# Fitting a nanobody to the ribosomal silencing factor RsfS

A tryptophan sits on a strand of the target, RsfS from an unclassified Actinomycetota organism, with acidic residues nearby and an aromatic-rich helix alongside. The binder facing this site is a 124-residue nanobody. All structures and outcomes here are computed, and none has been confirmed by experiment.

Target sequence: MPDPSASEHLARDIVALAAGKKAEGIVVLSMDEAVSYTDFFVVVSGANPRQTRSIADEIQRRLRPRHRPARVEGEREGEWILIDYVDVVVHIFTTAARDFYRLETLWGDVPRVDVSAGA

Starting nanobody: QVQLVESGGGLVQAGGSLRLSCAASRRTYLIADMAWFRQAPGKEREFVAKISIYRGTTTYGDSVKGRFTISRDNAEYLVYLQMDSLKPEDTAVYYCAAERLEPGSPNKPVKLYWGQGTQVTVSS

The predicted pose of the binder on its target:
């Protein structure tokens, strides 16, 4: 049975923070076979740009002592916010943007990580 | 901003082979697809090959199918075009293109970026 990596622990921490801010549609994608620049995508939804920014702010605030993002994109508009923690990239969509663009379908063949077990 | 740099072009005799490379000049993420196009003098730009970065699926133009192979090296942020059984009609400038997903651009969530091109000349 493989042990969780440091990046998987980080991804799970981000999931917990997003869930605490009432994020919905939380999905973790294992990216290491698809791309080399990151191990996981964490994809979450908020109802509107205020909530997506609140989720993004909470994640950054709580992780700051140990993790600082290399890049943050999309905060002003709030429809799709990206936070790049290098080994984990966080995607925060409004529900409308997620449904309209269906951008996550580009990642459809990428394995999903079961985050419900907490292990 | 994505910057793409092609390399590997040159002069080759008919029947020969070349391998083109396309590299992002800095770390890029959210590249969904990378592709090769070519343009011969006096002709329209022609699709050659595409690879889905996330899925690894490939698509080829009819004129090159069976002779050209697109592949990726995710560790080096590189895409290759292996060109075998080259013909004089393959002579063209070959362009790398990348389709990047663009957070913060809700009206245009995908943007296309082009390299400067590399010349391939196939002599008979």
């Amino acid at each position: 049975m493989p042990d969780p990596s440091a990046s998987e622990h980080l991804a799970r921490d981000i999931v917990a923070l997003a869930a605490g801010k009432k994020a919905e549609g939380i999905v973790v994608l294992s990216m290491d076979e698809a791309v080399s620049y990151t191990d996981f995508f964490v994809v979450v939804s908020g109802a509107n740009p205020r909530q997506t920014r609140s989720i993004a702010d909470e994640i950054q605030r709580r992780l700051r002592p140990r993790h600082r993002p290399a890049r943050v994109e999309g905060e002003r508009e709030g429809e799709w916010i990206l936070i790049d923690y290098v080994d984990v990239v966080v995607h925060i969509f409004t529900t409308a943007a997620r449904d309209f663009y269906r951008l996550e379908t580009l990642w459809g063949d990428v394995p999903r990580v079961d985050v419900s077990a907490g292990a | 901003q994505v910057q793409l740099v092609e390399s590997g072009g040159g002069l080759v005799q008919a029947g020969g082979s070349l391998r083109l490379s396309c590299a992002a000049s800095r770390r890029t993420y959210l590249i969904a697809d990378m592709a090769w196009f070519r343009q011969a003098p006096g002709k329209e730009r022609e699709f050659v090959a595409k690879i889905s970065i996330y899925r690894g699926t490939t698509t080829y133009g009819d004129s090159v199918k069976g002779r050209f192979t697109i592949s990726r090296d995710n560790a080096e942020y590189l895409v290759y075009l292996q060109m075998d059984s080259l013909k004089p009609e393959d002579t063209a400038v070959y362009y790398c293109a990348a389709e990047r997903l663009e957070p913060g651009s809700p009206n245009k969530p995908v943007k296309l970026y082009w390299g400067q091109g590399t010349q391939v000349t196939v002599s008979s």

Numbering runs sequentially along each chain, without an antibody scheme. Replacements are always in the binder, and the partners named for them belong to the target. Each mutant is built on the current lead, initially the starting nanobody, and compared with it.

## CDR1, CDR2 and the tip of CDR3

Mutant 1 combines T28I and Y54F. In CDR1, T28 grazes target Y37. In CDR2, Y54 hydrogen-bonds to Y37 and packs against M31, V35, F41 and W107. If built, would this mutant be expected to outbind the current lead?

Result: Probably not; it falls far short. No reliable pose emerges, and neither replacement can be blamed individually.

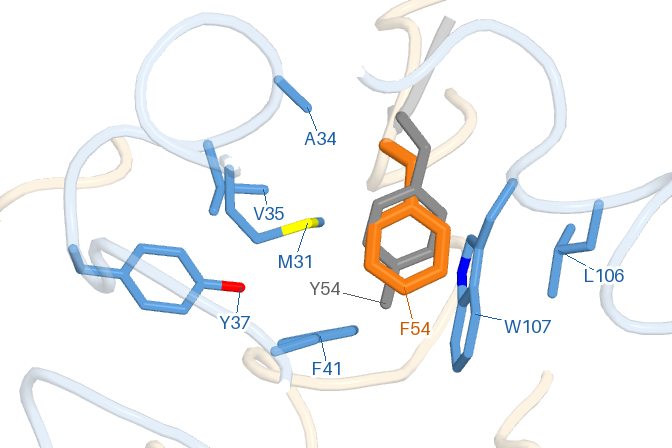
Y54F near target M31, V35, Y37, F41 and W107, with the old side chain gray, the new one orange and target residues blue. Only one of the repeated predictions is pictured each time, with dashes for its possible hydrogen bonds; some don't hold up in repeat predictions, and the text doesn't count them.

Mutant 2 carries G104K in CDR3, where the glycine brushes target G74, E77 and W80. Does this disrupt the predicted association?

Result: Yes, it does, and the binder has no dependable placement. Lysine might seem suited to this acidic neighborhood, but the loop may need glycine's small size or backbone freedom.

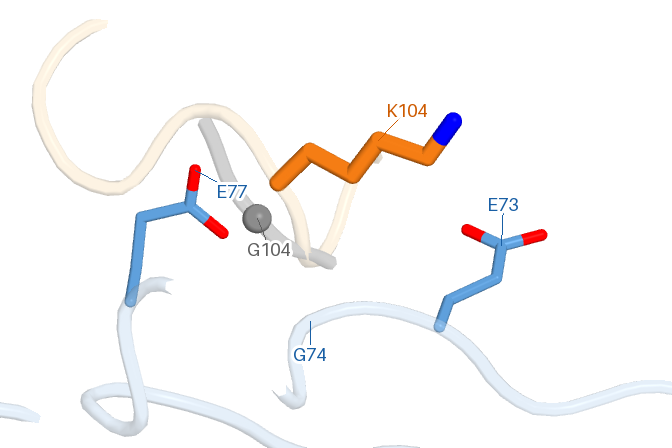
G104K beside target E73, G74 and E77.

Mutant 3 takes Y54F alone, removing the hydroxyl from the ring that contacts target M31, V35, Y37, F41 and W107. Is it a weaker binder in the prediction?

Result: Not weaker, just about equivalent, so the lead stays. F54 packs against target M31, V35, L106 and W107, and binder L30 gains contact with W80. The hydrogen bond to Y37 appears dispensable, which points to T28I, alone or in combination, as the trouble in mutant 1.

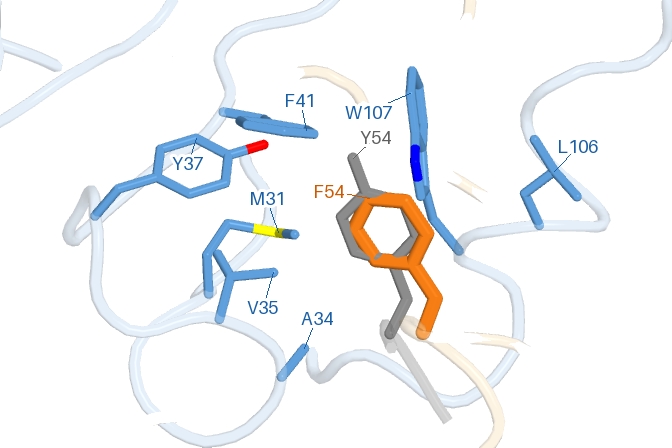
Y54F among target M31, V35, Y37, L106 and W107.

## CDR3 along the helix, CDR1 along the strands

Mutant 4 pairs P106R with N107S in CDR3. P106 rests on target Y101 and hydrogen-bonds to it through the backbone, while N107 only skims that tyrosine. What would you expect this to do to binding?

Result: Probably strengthen it, and both replacements enter the current lead. R106 forms a salt bridge with target E79 and lies along A96, A97, F100 and Y101 of the helix. S107 makes no lasting contact, and binder L30 picks up W80. Arginine's long stem and charged tip offer a plausible explanation, although the pair is not separated.

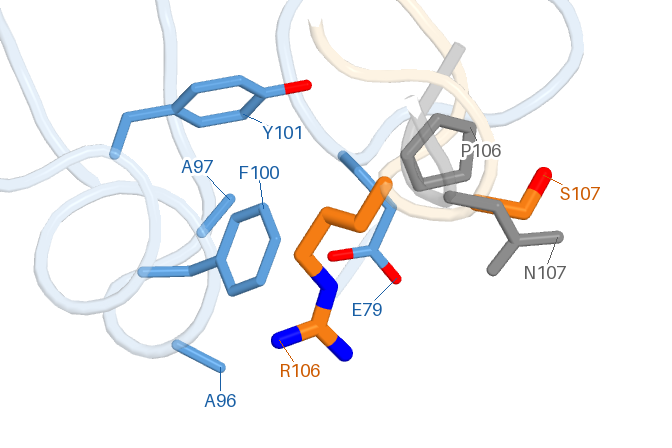
P106R and N107S with target E79, A96, A97, F100 and Y101.

Mutant 5 combines R27S and G104S. R27 of CDR1 hydrogen-bonds to the backbone of target Y37, and G104 shares a backbone-to-backbone hydrogen bond with W80. Would it be predicted to beat the current lead?

Result: No, it falls far behind, with no trustworthy pose. Serine may be too short at 27 or unwelcome at 104, or both.

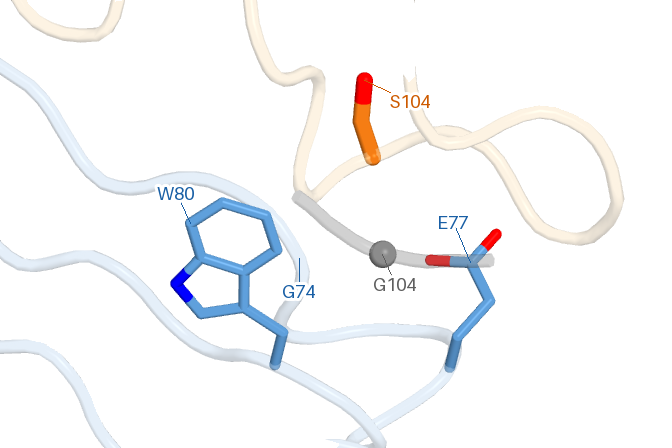
G104S near target G74, E77 and W80.

Mutant 6 makes R106K, replacing the arginine that pairs with target E79 and covers A96, A97, F100 and Y101. Is association disrupted in the model?

Result: Yes, it is. K106 packs against E79 and keeps the salt bridge, and binder Y77 gains contact with Y37, but the helix packing disappears. Positive charge alone is evidently not enough here.

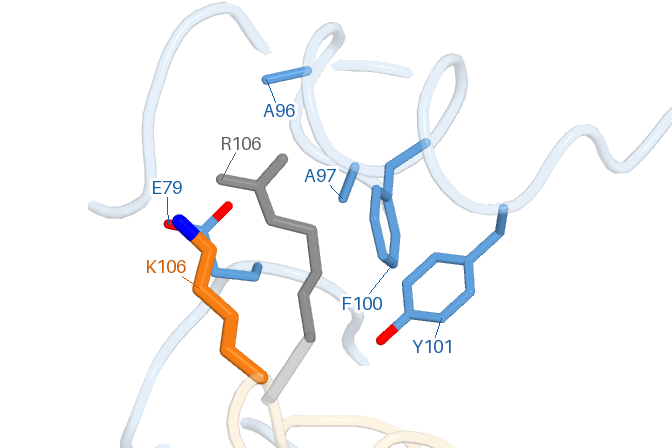
R106K with target E79, A96, A97, F100 and Y101.

Mutant 7 joins Y29R to R106N. Y29 of CDR1 lies against target Y37, R71 and D84 and hydrogen-bonds to D84, while R106 spans E79 and the helix. Might this be a weaker binder?

Result: Yes, it is predicted to be weaker. R29 retains the packing, forms a salt bridge with D84 and hydrogen-bonds to the backbones of Y37 and V86, but sits near the like-charged R71. Binder R27 loses its bond to Y37, and N106 only brushes E77 and Y101. Repulsion and lost helix coverage could both contribute.

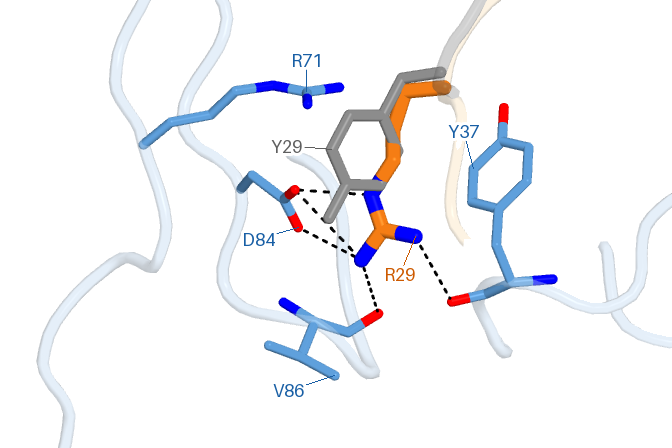
Y29R among target Y37, R71, D84 and V86.

Mutant 8 combines T28S and E102Q. T28 lightly touches target Y37, and E102 of CDR3 lightly touches W80 and Y101. What change in binding, if any, would you expect?

Result: Probably a gain, and both replacements are carried forward. S28 has no stable partner, Q102 remains peripheral, and binder Y77 now packs against Y37. These contacts explain little, though shedding a negative charge near an acidic surface may help.

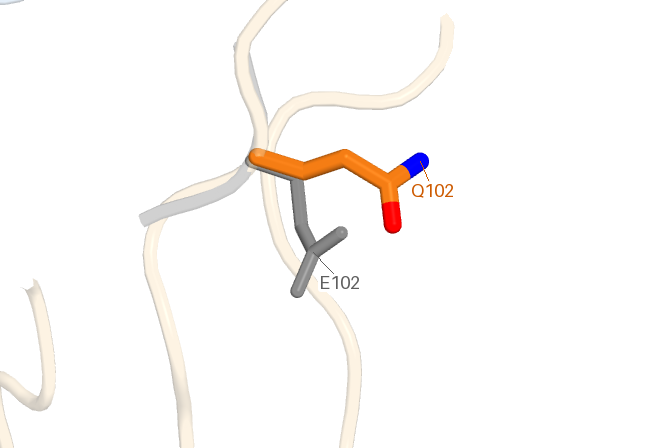
E102Q, with no target residue near enough to be drawn.

Mutant 9 pairs L101I with R106G. L101 of CDR3 leans on target W80, while R106 holds E79, through both backbone and side chain, and covers the helix. Once built, would it be expected to surpass the current lead?

Result: Probably not; it trails by a wide margin. I101 touches W80 and target L103, but G106 holds nothing steadily. Binder G104 loses its backbone bonds to E79 and W80, and binder S105 leaves E77. Removing the arginine may loosen the whole loop tip, although L101I could share the blame.

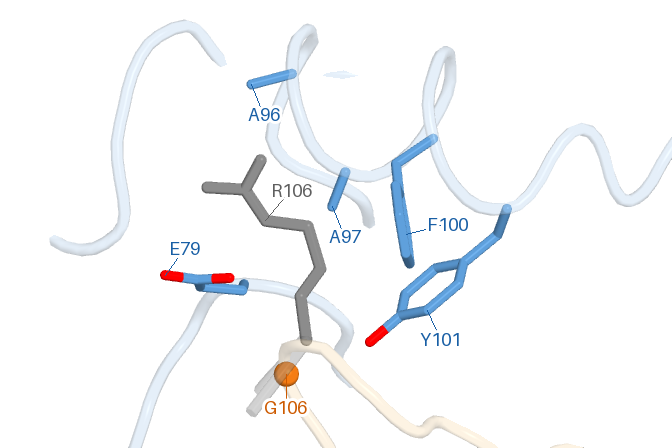
R106G opposite target E79, A96, A97, F100 and Y101.

## Around the acidic loop and the strand face

Mutant 10 carries S105E in CDR3. The serine sits against target E77, and its backbone hydrogen-bonds to Y101. Does the replacement disturb the modelled association?

Result: Yes, association suffers. E105 still lies against E77, and the bond to Y101 is gone. Repulsion between the glutamates is the likely cause.

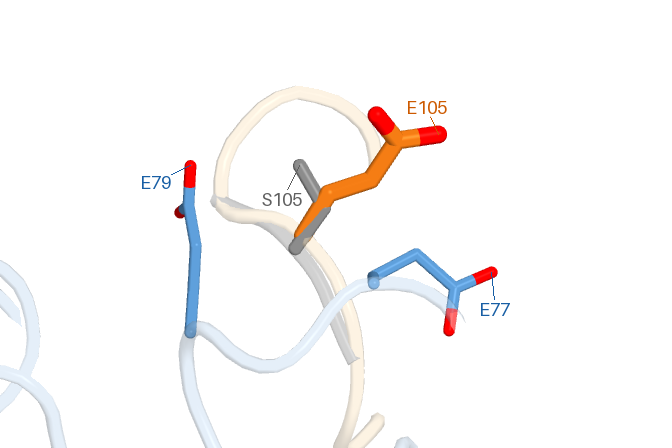
S105E beside target E77 and E79.

Mutant 11 makes P103G, removing a CDR3 proline that rests on target E73, W80 and L82. Would you predict a weaker binder?

Result: Yes, a much weaker one, with no convincing pose. Proline probably supplies both a compact surface against the strands and stiffness for the loop, and glycine offers neither.

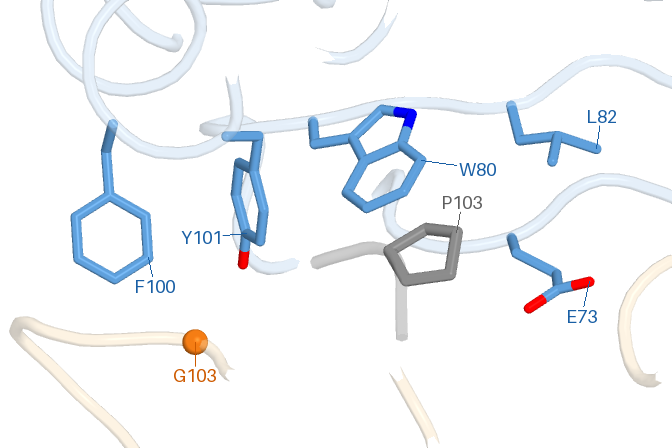
P103G, overlaid on the earlier design's pose, with target E73, W80 and L82.

Mutant 12 carries Y29F. The tyrosine packs against target Y37, R71, L82 and D84 and hydrogen-bonds to R71 and D84. What should this do to computed binding strength?

Result: Weaken it greatly, leaving no reliable pose. Only the hydroxyl is removed, so its bonds to these charged residues probably matter. The same replacement is tolerated at binder position 54, where the surroundings are mostly nonpolar.

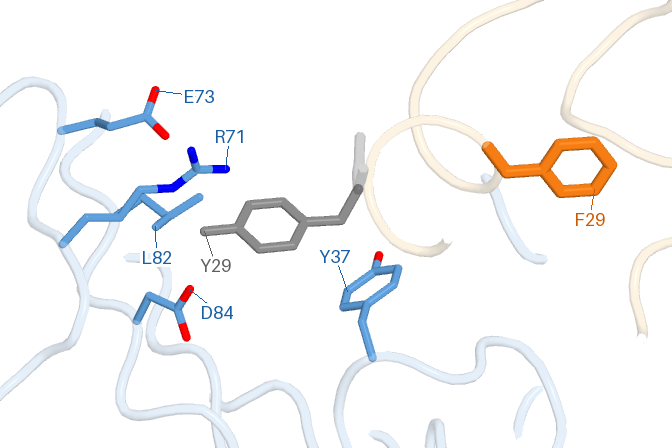
Y29F, overlaid on the earlier design's pose, with target Y37, R71, L82 and D84.

Mutant 13 combines S28Y and L101T. S28 has no regular partner, and L101 packs against target W80. Would this version be expected to outdo the current lead?

Result: No, it falls far short and cannot be placed with confidence. Bulk at 28 may be unwelcome, echoing mutant 1, or the smaller, more polar threonine may cover W80 poorly.

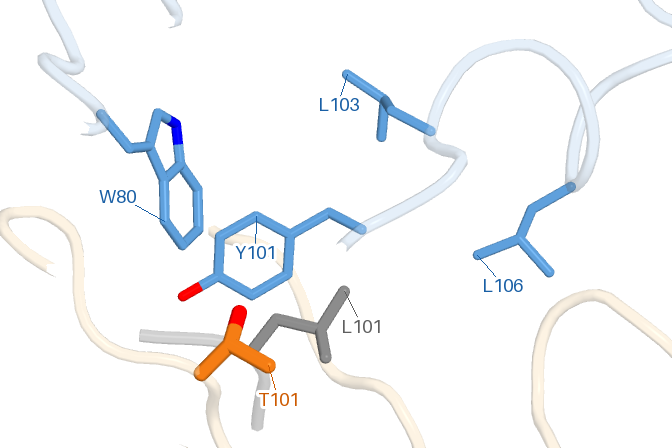
L101T near target W80, Y101, L103 and L106.

Mutant 14 pairs R27M with P103I. In the current lead, R27 only grazes target R71 and D84, while P103 sits on E73, W80 and L82. Is the predicted association disrupted?

Result: Yes, severely. M27 packs against R71, and I103 keeps proline's partners. Binder Y29 trades packing on R71 for V89, and binder Q102 gains a backbone bond to Y101, but G104 loses its backbone bonds to E79 and W80. Proline may set the loop shape those bonds need, though R27M cannot be excluded as a cause.

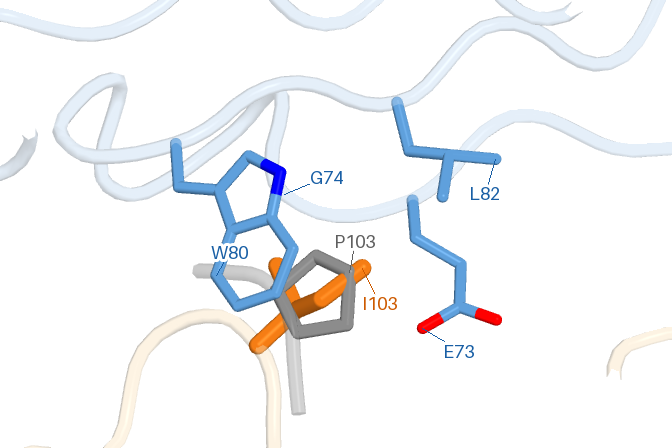
P103I against target E73, G74, W80 and L82.

## The helical side of the site

Mutant 15 combines S105A and R106L. S105 contacts target E77 and Y101, while R106 engages E79 and the helix from A96 to Y101. Does the model make this a weaker binder?

Result: Not weaker, just about even, so the lead is unchanged. A105 stays against E77 but loses the bond to Y101. L106 has no salt bridge, yet keeps the backbone bond to E79 and packs against E79, A97, F100 and Y101. Set beside R106K, this suggests that covering the helix matters more than charge.

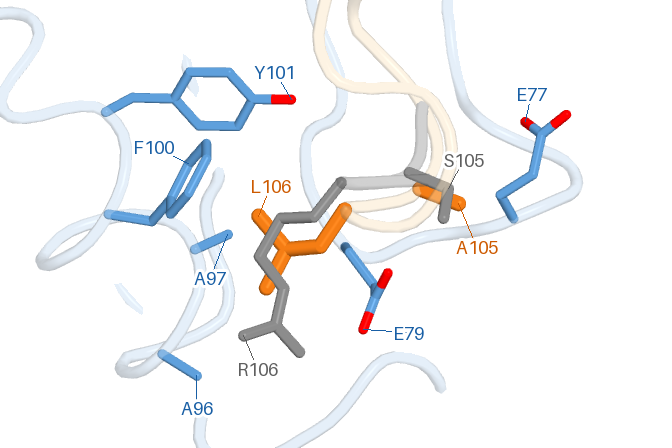
R106L and S105A with target E77, E79, A97, F100 and Y101.

Mutant 16 makes A32I in CDR1, where the alanine has no persistent contact with the target. What effect on binding would you expect?

Result: Probably stronger binding, and the replacement is kept. I32 only brushes target L106, too little to explain the gain with certainty. It may fill space or support the neighboring loops.

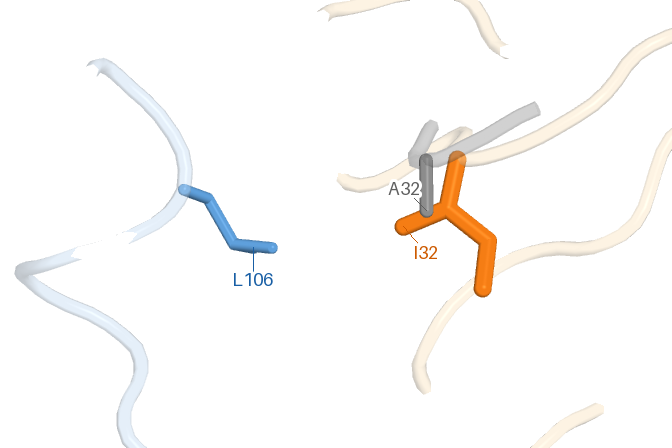
A32I near target L106.

## What RsfS wants from a binder

The best design overall is mutant 16, carrying T28S, A32I, E102Q, P106R and N107S. It is predicted to bind far better than the starting nanobody, with moderate confidence in the modelled interface.

Its sequence: QVQLVESGGGLVQAGGSLRLSCAASRRSYLIIDMAWFRQAPGKEREFVAKISIYRGTTTYGDSVKGRFTISRDNAEYLVYLQMDSLKPEDTAVYYCAAERLQPGSRSKPVKLYWGQGTQVTVSS

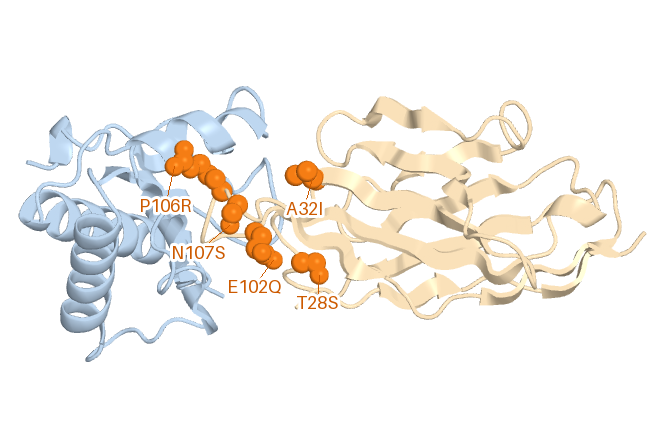
The whole final complex, with the target pale blue, the binder pale orange and side chains that differ from the start as orange spheres.

The predictions favor a CDR3 fitted around target W80, with leucine at binder position 101, proline at 103 and glycine at 104, whose backbone pairs with E79 and W80. Binder position 106 does best with a side chain that covers the helix at A97, F100 and Y101, either arginine or, alongside S105A, leucine. Position 105 suits a small, uncharged residue.

In CDR1, the predictions favor tyrosine at 29, with its hydroxyl toward target R71 and D84, and isoleucine at 32. Arginine at 27 and a small residue at 28 look safest, although both are changed only in pairs. Position 54 accepts either tyrosine or phenylalanine against the target's nonpolar patch around W107.

They disfavor negative charge beside target E77, a salt bridge to E79 at the expense of helix packing, and replacing the proline or glycine at the tip of CDR3.